# Mutations in a minibinder against a molybdopterin-binding domain protein

The target is an oxidoreductase molybdopterin-binding domain-containing protein from Pseudomonadota.

Target sequence: MSLALSRRLAALSLAVAALSAMAAPPSETLQVAGAVRAPLALGVADLRSFPPEQIASVTLPRRVDGREAASTVRGVRLSAVLERAGIAATGHHDWKSLVVLASATDGYRVSFSWPELVNTPVGAGVLVVFERDGQPLDDGEGAIALVSAQDLRTGPRHVRWLDRIELRQP

Starting binder sequence: GPPPPSLRRLMEAFGITEDQYRRIRAAILEQLEEDEEEDSGHPPRAVAESVMYRYLRRAGMPPDPALMAELAEAILEER

Folding the sequences together gives this model.
């Protein structure tokens, strides 16, 4: 075995420090948890299998090689994902204060209110994304992402490497 | 700038050239600038490692965690 190959193999063995909190490969599973009746673990195939009326496409600006271009993402409405898990709130008025936290594997986190998702135009454009321009998402975005297409600025609530949706009753 | 000596030794072990290092560094810095312009809150370390992961996979090289961590650290310290 060449000295260069031995160094690579040894370095790979030491790099099993995958026990560390260093960036791992993007998660391929979305956890849906919190104040839900049936927590979910969804992969891309599960998201693609949602009823067509719960899947939407939106076209958004995206930088490619330093140039701004448009691209089309496809995903399941976030409200539909949470309705699949079932809202555990029991009172008629309880839905009005529910908060939704969307988290990435790197700890980045954004919030929505449940009323925002189901009772404003914003909700129609909040998607759990599994596809861009007809292809699986690139590693730079993760297997699953989240966009909020109606936001005045879409960057703050574009969650790459999405791994968890948590419903909370404050 | 050039990679630090300890990083250079790691790059040699994995067969990464200085030209590849420069391209990875440029891609990372571009992505971090775009993230700042878009007011994204993803940590720079995670962004750097994800750009690097993609580059290594496309180049047919194993995305070694120690290599990625050392490259990301060096690039972020130089920006």
């Amino acid at each position: 075995m060449s000295l260069a190959l031995s160094r690579r193999l040894a370095a790979l063995s030491l790099a099993v420090a995958a026990l560390s909190a260093m960036a791992a490969p993007p998660s391929e599973t979305l956890q849906v948890a919190g104040a839900v009746r049936a927590p979910l673990a969804l992969g891309v195939a599960d998201l693609r299998s949602f009823p067509p009326e719960q899947i939407a496409s939106v076209t958004l600006p995206r930088r490619v090689d330093g140039r701004e271009a448009a691209s089309t993402v496809r995903g399941v409405r976030l409200s539909a994902v949470l309705e699949r898990a079932g809202i555990a709130a029991t009172g008629h008025h309880d839905w009005k204060s529910l908060v939704v936290l969307a988290s990435a594997t790197d700890g980045y986190r954004v919030s929505f209110s449940w009323p925002e998702l189901v009772n404003t135009p914003v909700g129609a454009g909040v998607l759990v994304v599994f596809e861009r321009d007809g292809q699986p998402l690139d590693d730079g975005e993760g297997a699953i992402a989240l966009v909020s297409a109606q936001d005045l600025r879409t960057g703050p609530r574009h969650v790459r490497w999405l791994d968890r949706i948590e419903l909370r009753q404050p | 700038g050039p990679p630090p000596p300890s990083l250079r030794r790691l790059m040699e072990a994995f067969g990464i050239t200085e030209d590849q290092y420069r391209r990875i560094r440029a891609a990372i810095l571009e992505q971090l600038e775009e993230d700042e312009e878009e007011d994204s809150g993803h940590p720079p370390r995670a962004v750097a490692e994800s750009v690097m992961y993609r580059y290594l996979r496309r180049a047919g090289m194993p995305p070694d965690p120690a290599l990625m961590a050392e490259l990301a650290e060096a690039i972020l310290e130089e920006r």

All structures and binding effects described here are predicted by computation, not measured in the laboratory.

## R45L and D64G

Introducing R45L and D64G into the starting binder is predicted to weaken binding. In the binder's third helix, R45 rests against target M22, while loop residue D64 grazes target L12. Neither replacement keeps a steady contact. The pose shifts and binder R54 loses its salt bridge to target D138, so the cost may extend beyond the mutated sites.

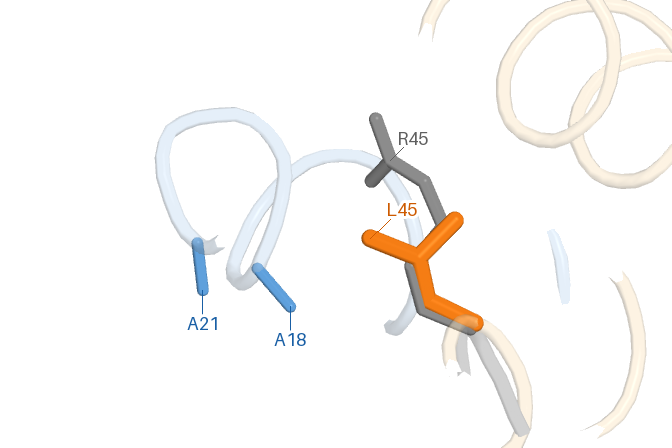
R45L near target A18 and A21, with the old binder laid onto the new pose; the old side chain is gray, the new one orange and target residues blue. Only one of the repeated predictions is pictured each time, with dashes for its possible hydrogen bonds; the description keeps to bonds found in a majority of the models.

## D39T and E49I

The D39T/E49I variant has lower predicted affinity. In the loop after the binder's second helix, T39 stays against target P156 and adds a hydrogen bond to target R153, while position 49 remains peripheral. However, binder S40 loses its hydrogen bond to target R160, and binder H42 its packing on target D106 and W161, which may outweigh the gain.

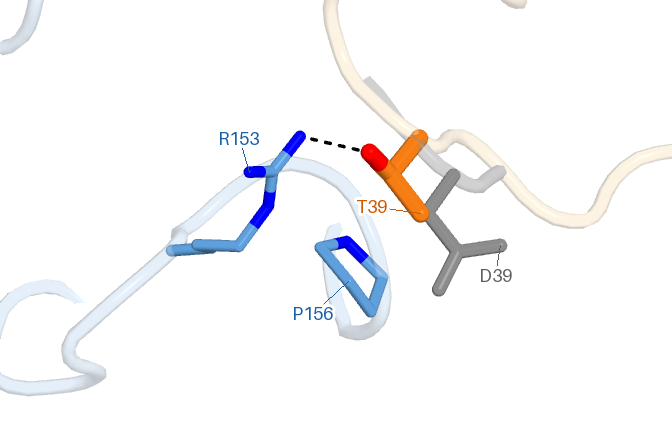
D39T with target R153 and P156.

## D39N, S40T and R45E

D39N, S40T and R45E together look like a step backward in the model. N39 still lies against target P156, T40 trades the hydrogen bond with target R160 for one to the backbone of target G155, and E45 leaves target M22. Binder E30 also loses its bond to the backbone of target G66. No single cause can be isolated.

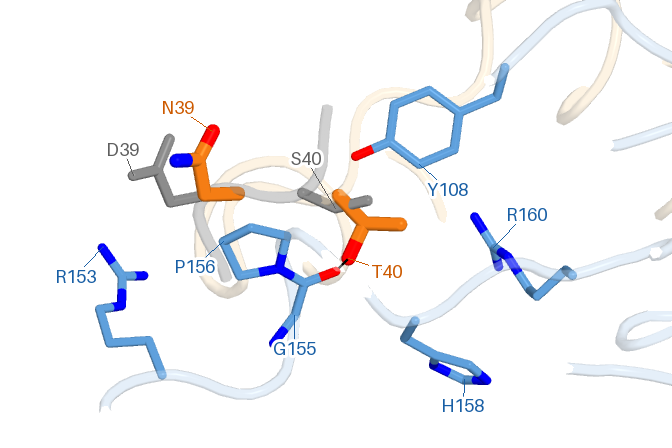
D39N and S40T with target Y108, R153, G155, P156, H158 and R160.

## A13S, D35E and R45H

With A13S, D35E and R45H, predicted binding worsens greatly. E35, in the second helix, preserves the salt bridge to target R160, but S13 and H45 make no steady contact. Binder S40 loses its hydrogen bond to R160, and binder R54 its bridge to target D138. The longer acid may disturb the arrangement around R160, although the contacts hardly explain so large a decline.

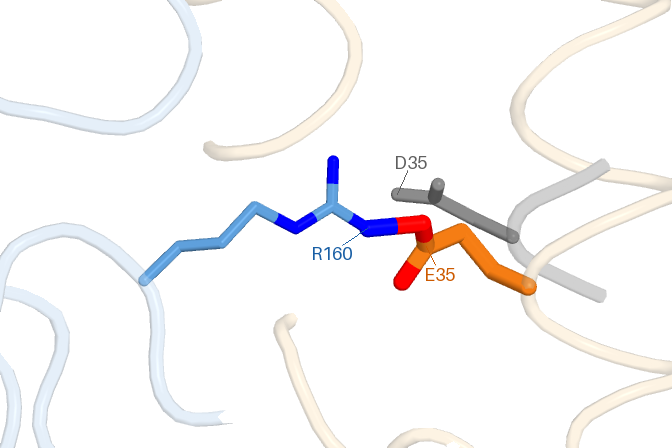
D35E with target R160.

## H42Y and V47F

Against the running best, still the starting design, H42Y with V47F is predicted to be far weaker. Binder H42 normally nestles among target D106, Y108, V159, R160 and W161, hydrogen bonding to D106 and the R160 backbone. Binder V47 lies at the edge of the same patch. The variant cannot be placed with confidence, so crowding by the two larger rings is only an inference.

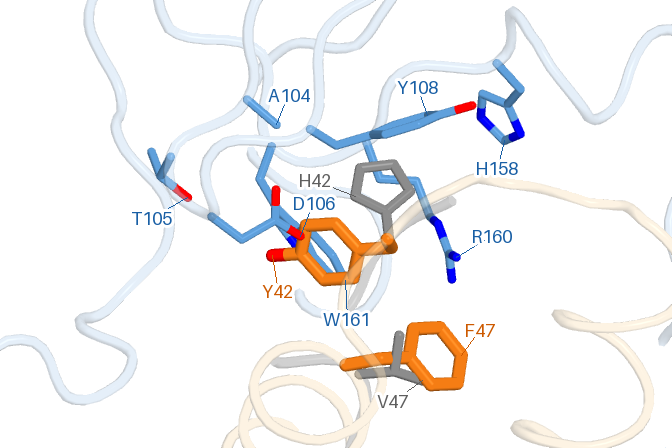
H42Y and V47F laid onto the earlier pose, with target residues including D106, Y108, R160 and W161.

## E37R and S40L

For E37R with S40L, computed affinity is lower. At the end of the second helix, R37 retains a backbone hydrogen bond to target R153 but replaces the salt bridge to target R63 with neighboring positive charges. L40 packs against target G155 and H158, yet its side chain cannot hydrogen bond to target R160. Charge repulsion is a plausible contributor.

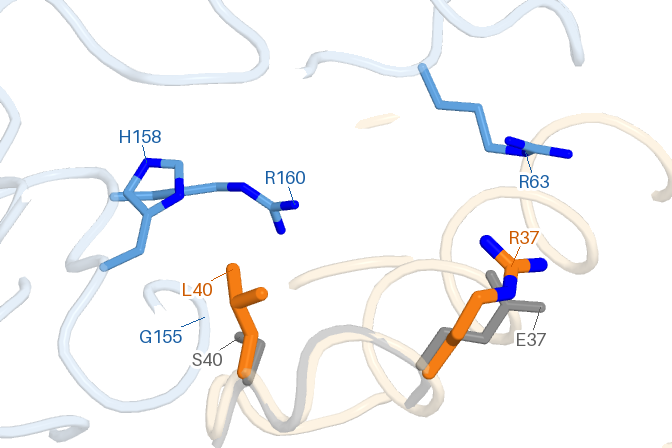
S40L and E37R with target R63, G155, H158 and R160, the old binder laid onto the new pose.

## E37A, E38Y and R57Q

If E37A, E38Y and R57Q are introduced, binding is expected to weaken. Y38 gains packing on target P61 and R63 and a hydrogen bond to target E68. However, A37 and Q57 give up salt bridges to target R63 and D139, respectively, and the pose moves. The tyrosine apparently does not compensate.

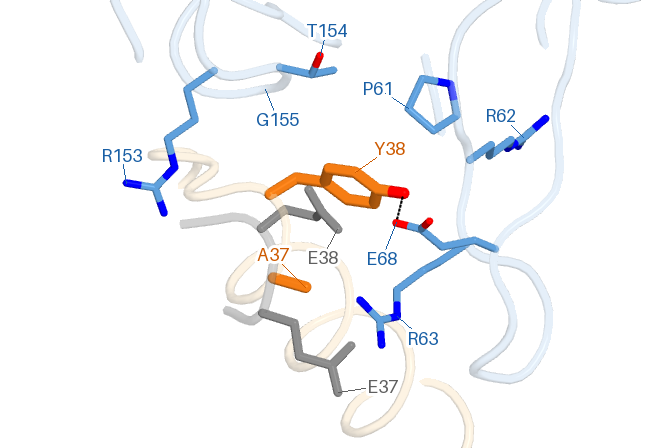
E38Y and E37A with target residues including P61, R63, E68 and R153.

## D39W and E49W

The D39W/E49W variant sharply reduces predicted affinity. Binder D39 originally meets target P156, while E49, in the third helix, only brushes target M22 and A23. Two bulky indoles in place of two acids may be hard to accommodate, but no reliable pose emerges to show whether either is responsible.

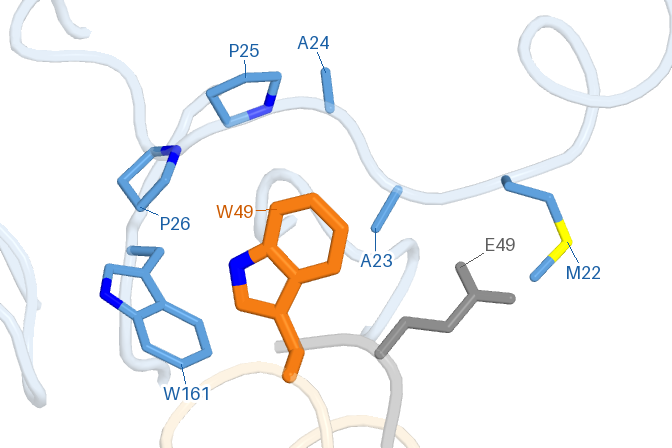
E49W with target M22, A23, A24, P25, P26 and W161.

## G15Y and E38Y

G15Y with E38Y appears to be a setback for predicted binding. Binder loop position 15 has no steady target contact before or after, while Y38 settles against target R63. An aromatic ring can pair well with arginine, but the hydrogen bond from binder S40 to target R160 disappears, as it does in the other E38Y variant.

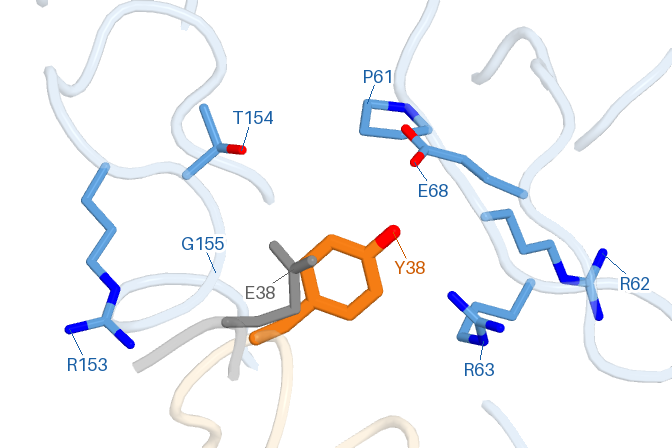
E38Y with target residues including P61, R63, E68 and R153.

## A13Y and E49F

Under A13Y and E49F, modelled binding worsens. In the first helix, Y13 loses alanine's faint contact with target R8, and F49 only grazes target A23. Neither ring finds substantial packing, and binder S40 again loses its bond to target R160. The extra hydrophobic surface seems to buy nothing here.

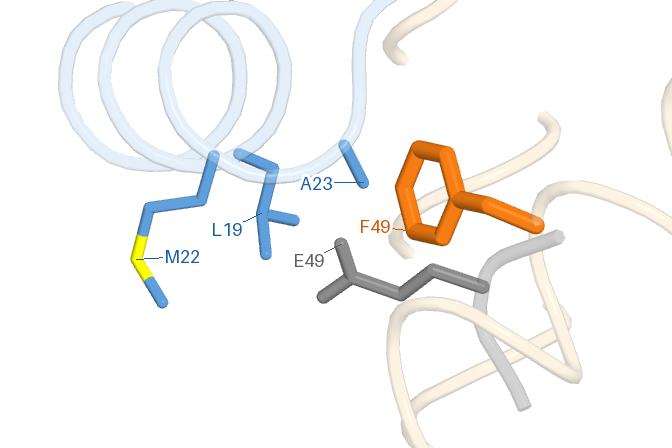
E49F with target L19, M22 and A23.

## A13N, R45H and R54N

A13N, R45H and R54N are predicted to bind more weakly than the running best. N13 and H45 make no steady contact. In the third helix, the short, neutral N54 touches target D139 but cannot reproduce arginine's salt bridge to target D138. Removing positive charge opposite this acidic loop may contribute.

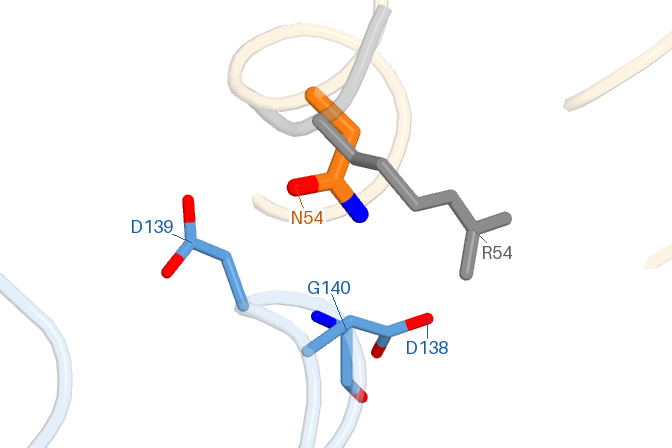
R54N with target D138, D139 and G140.

## G15S, S40M and R58E

For G15S, S40M and R58E, computed affinity is similar, and the starting design is retained. Binder positions 15 and 58 lack steady target contacts in either form. M40 exchanges serine's hydrogen bond for packing along target G155, H158 and R160, and binder P63 gains contact with target M22. Packing may therefore be able to offset the missing bond.

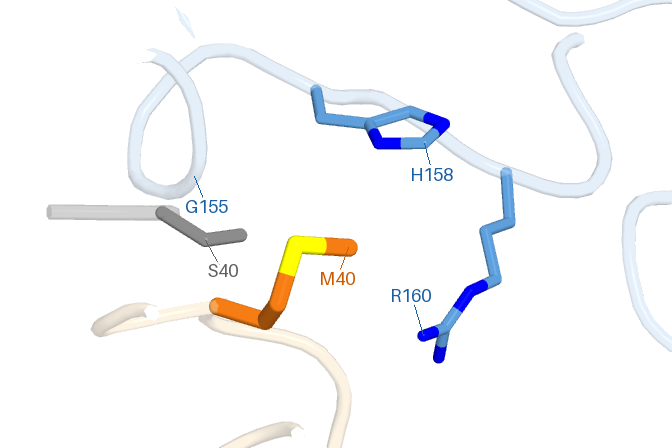
S40M with target G155, H158 and R160.

## D35V and R54F

Introducing D35V and R54F is expected to weaken binding. V35 merely packs against target R160, while F54 lies against target P26, E28, D139, G142 and W161. The salt bridges to target R160 and D138 are gone, and the shifted binder loses contacts with target R63, G66 and R153. New interactions, including a bridge from binder E34 to target R62, apparently fall short of replacing them.

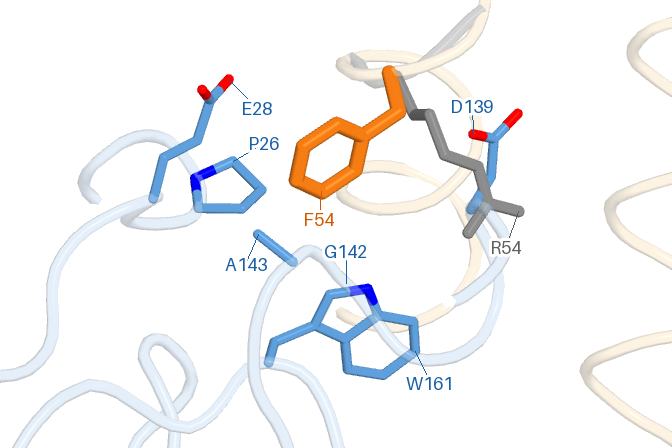
R54F with target residues including P26, E28, D139 and W161, the old binder laid onto the new pose.

## E37Q and Y53H

The E37Q/Y53H variant is roughly neutral for predicted affinity and is not carried forward. Q37 keeps the backbone bond to target R153 but loses the bridge to target R63. In the third helix, H53 gives up tyrosine's packing on target P25 and only skims target D139, while binder R54 loses its bridge to target D138. The contacts do not explain this tolerance, but it suggests that neither bridge is indispensable.

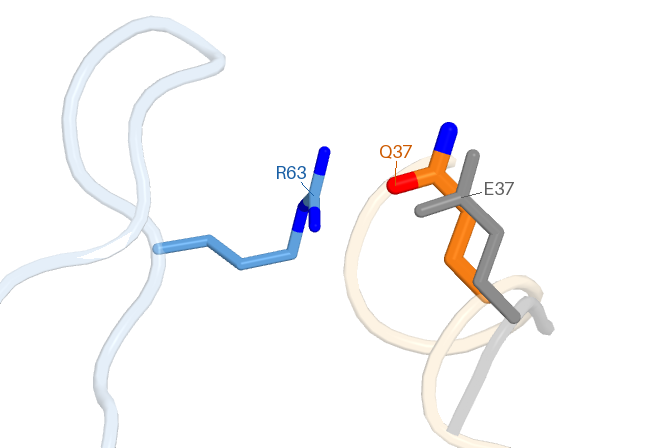
E37Q with target R63.

## S40N and S50G

S40N with S50G looks like an improvement in the model and becomes the running best. N40 keeps the hydrogen bond to target R160 and adds bonds to the backbones of target G155 and H158. Its amide can both donate and accept, which plausibly suits this polar loop. G50 loses serine's packing on target W161 but may give the third helix more room. The two contributions cannot be separated.

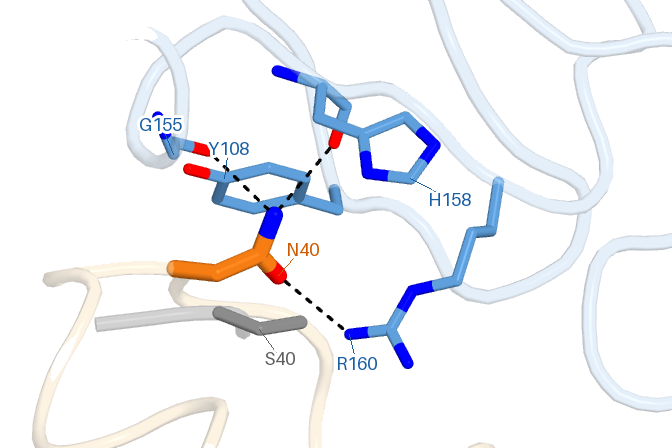
S40N with target Y108, G155, H158 and R160.

## E34N, P43D and Y53R

With E34N, P43D and Y53R added to the S40N/S50G design, predicted binding improves, and all three are kept. N34 stays against target R63. Unlike proline, D43 has a backbone NH, which may explain its new backbone hydrogen bond to target D106. R53 relinquishes tyrosine's packing on target M22, P25 and P26 but remains against target D139, where positive charge may help even without a salt bridge. Binder V47 now packs on target W161. No one mutation can be credited.

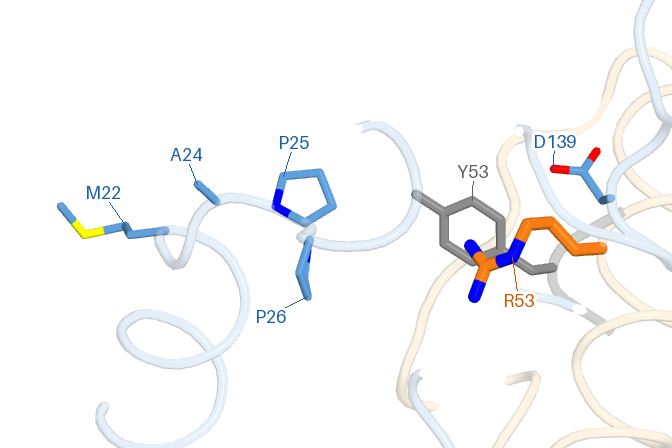
Y53R with target M22, A24, P25, P26 and D139.

## The resulting design and what the target favors

The best design carries E34N, S40N, P43D, S50G and Y53R. It is predicted to bind far better than the starting design, with a confidently modelled interface.

Final binder sequence: GPPPPSLRRLMEAFGITEDQYRRIRAAILEQLENDEEEDNGHDPRAVAEGVMRRYLRRAGMPPDPALMAELAEAILEER

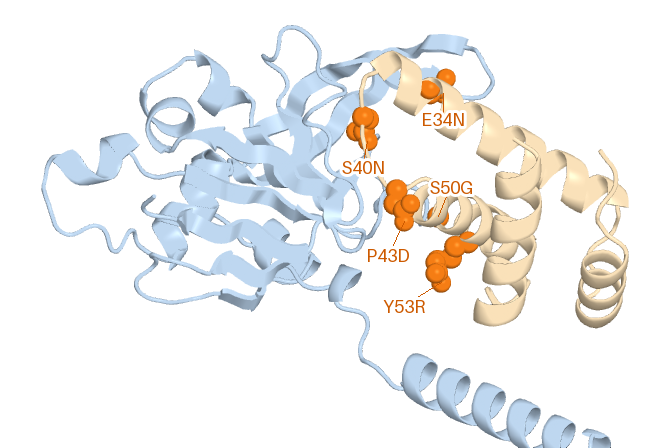
The final complex, with the target pale blue, the binder pale orange and side chains that differ from the start as orange spheres.

The predictions favor an interface centered on the binder loop at positions 39–43. Here D39 meets target P156, asparagine at 40 bonds to target G155, H158 and R160, and histidine at 42 sits between target D106 and W161. The backbones of binder G41 and D43 bond to target Y108 and D106, respectively.

On either side, the modelled interface pairs opposite charges. Binder acids at 35 and 37 meet target R160 and R63, although glutamine is tolerated at 37 in one combination. Binder arginines at 53, 54, 57 and 58 face target D138 and D139, while small residues at 46, 47 and 50 lie near target D106 and W161.

Because every variant combines mutations, the cautions are provisional. The predictions disfavor positive charge opposite target R63, larger rings at binder positions 42 and 47 together, and bulky hydrophobic residues at 38, 39 or 49. Every variant replacing binder D35, D39, R45 or R54 also fares worse. Overall, the model favors well-placed polar side chains and backbone hydrogen bonds over added hydrophobic bulk.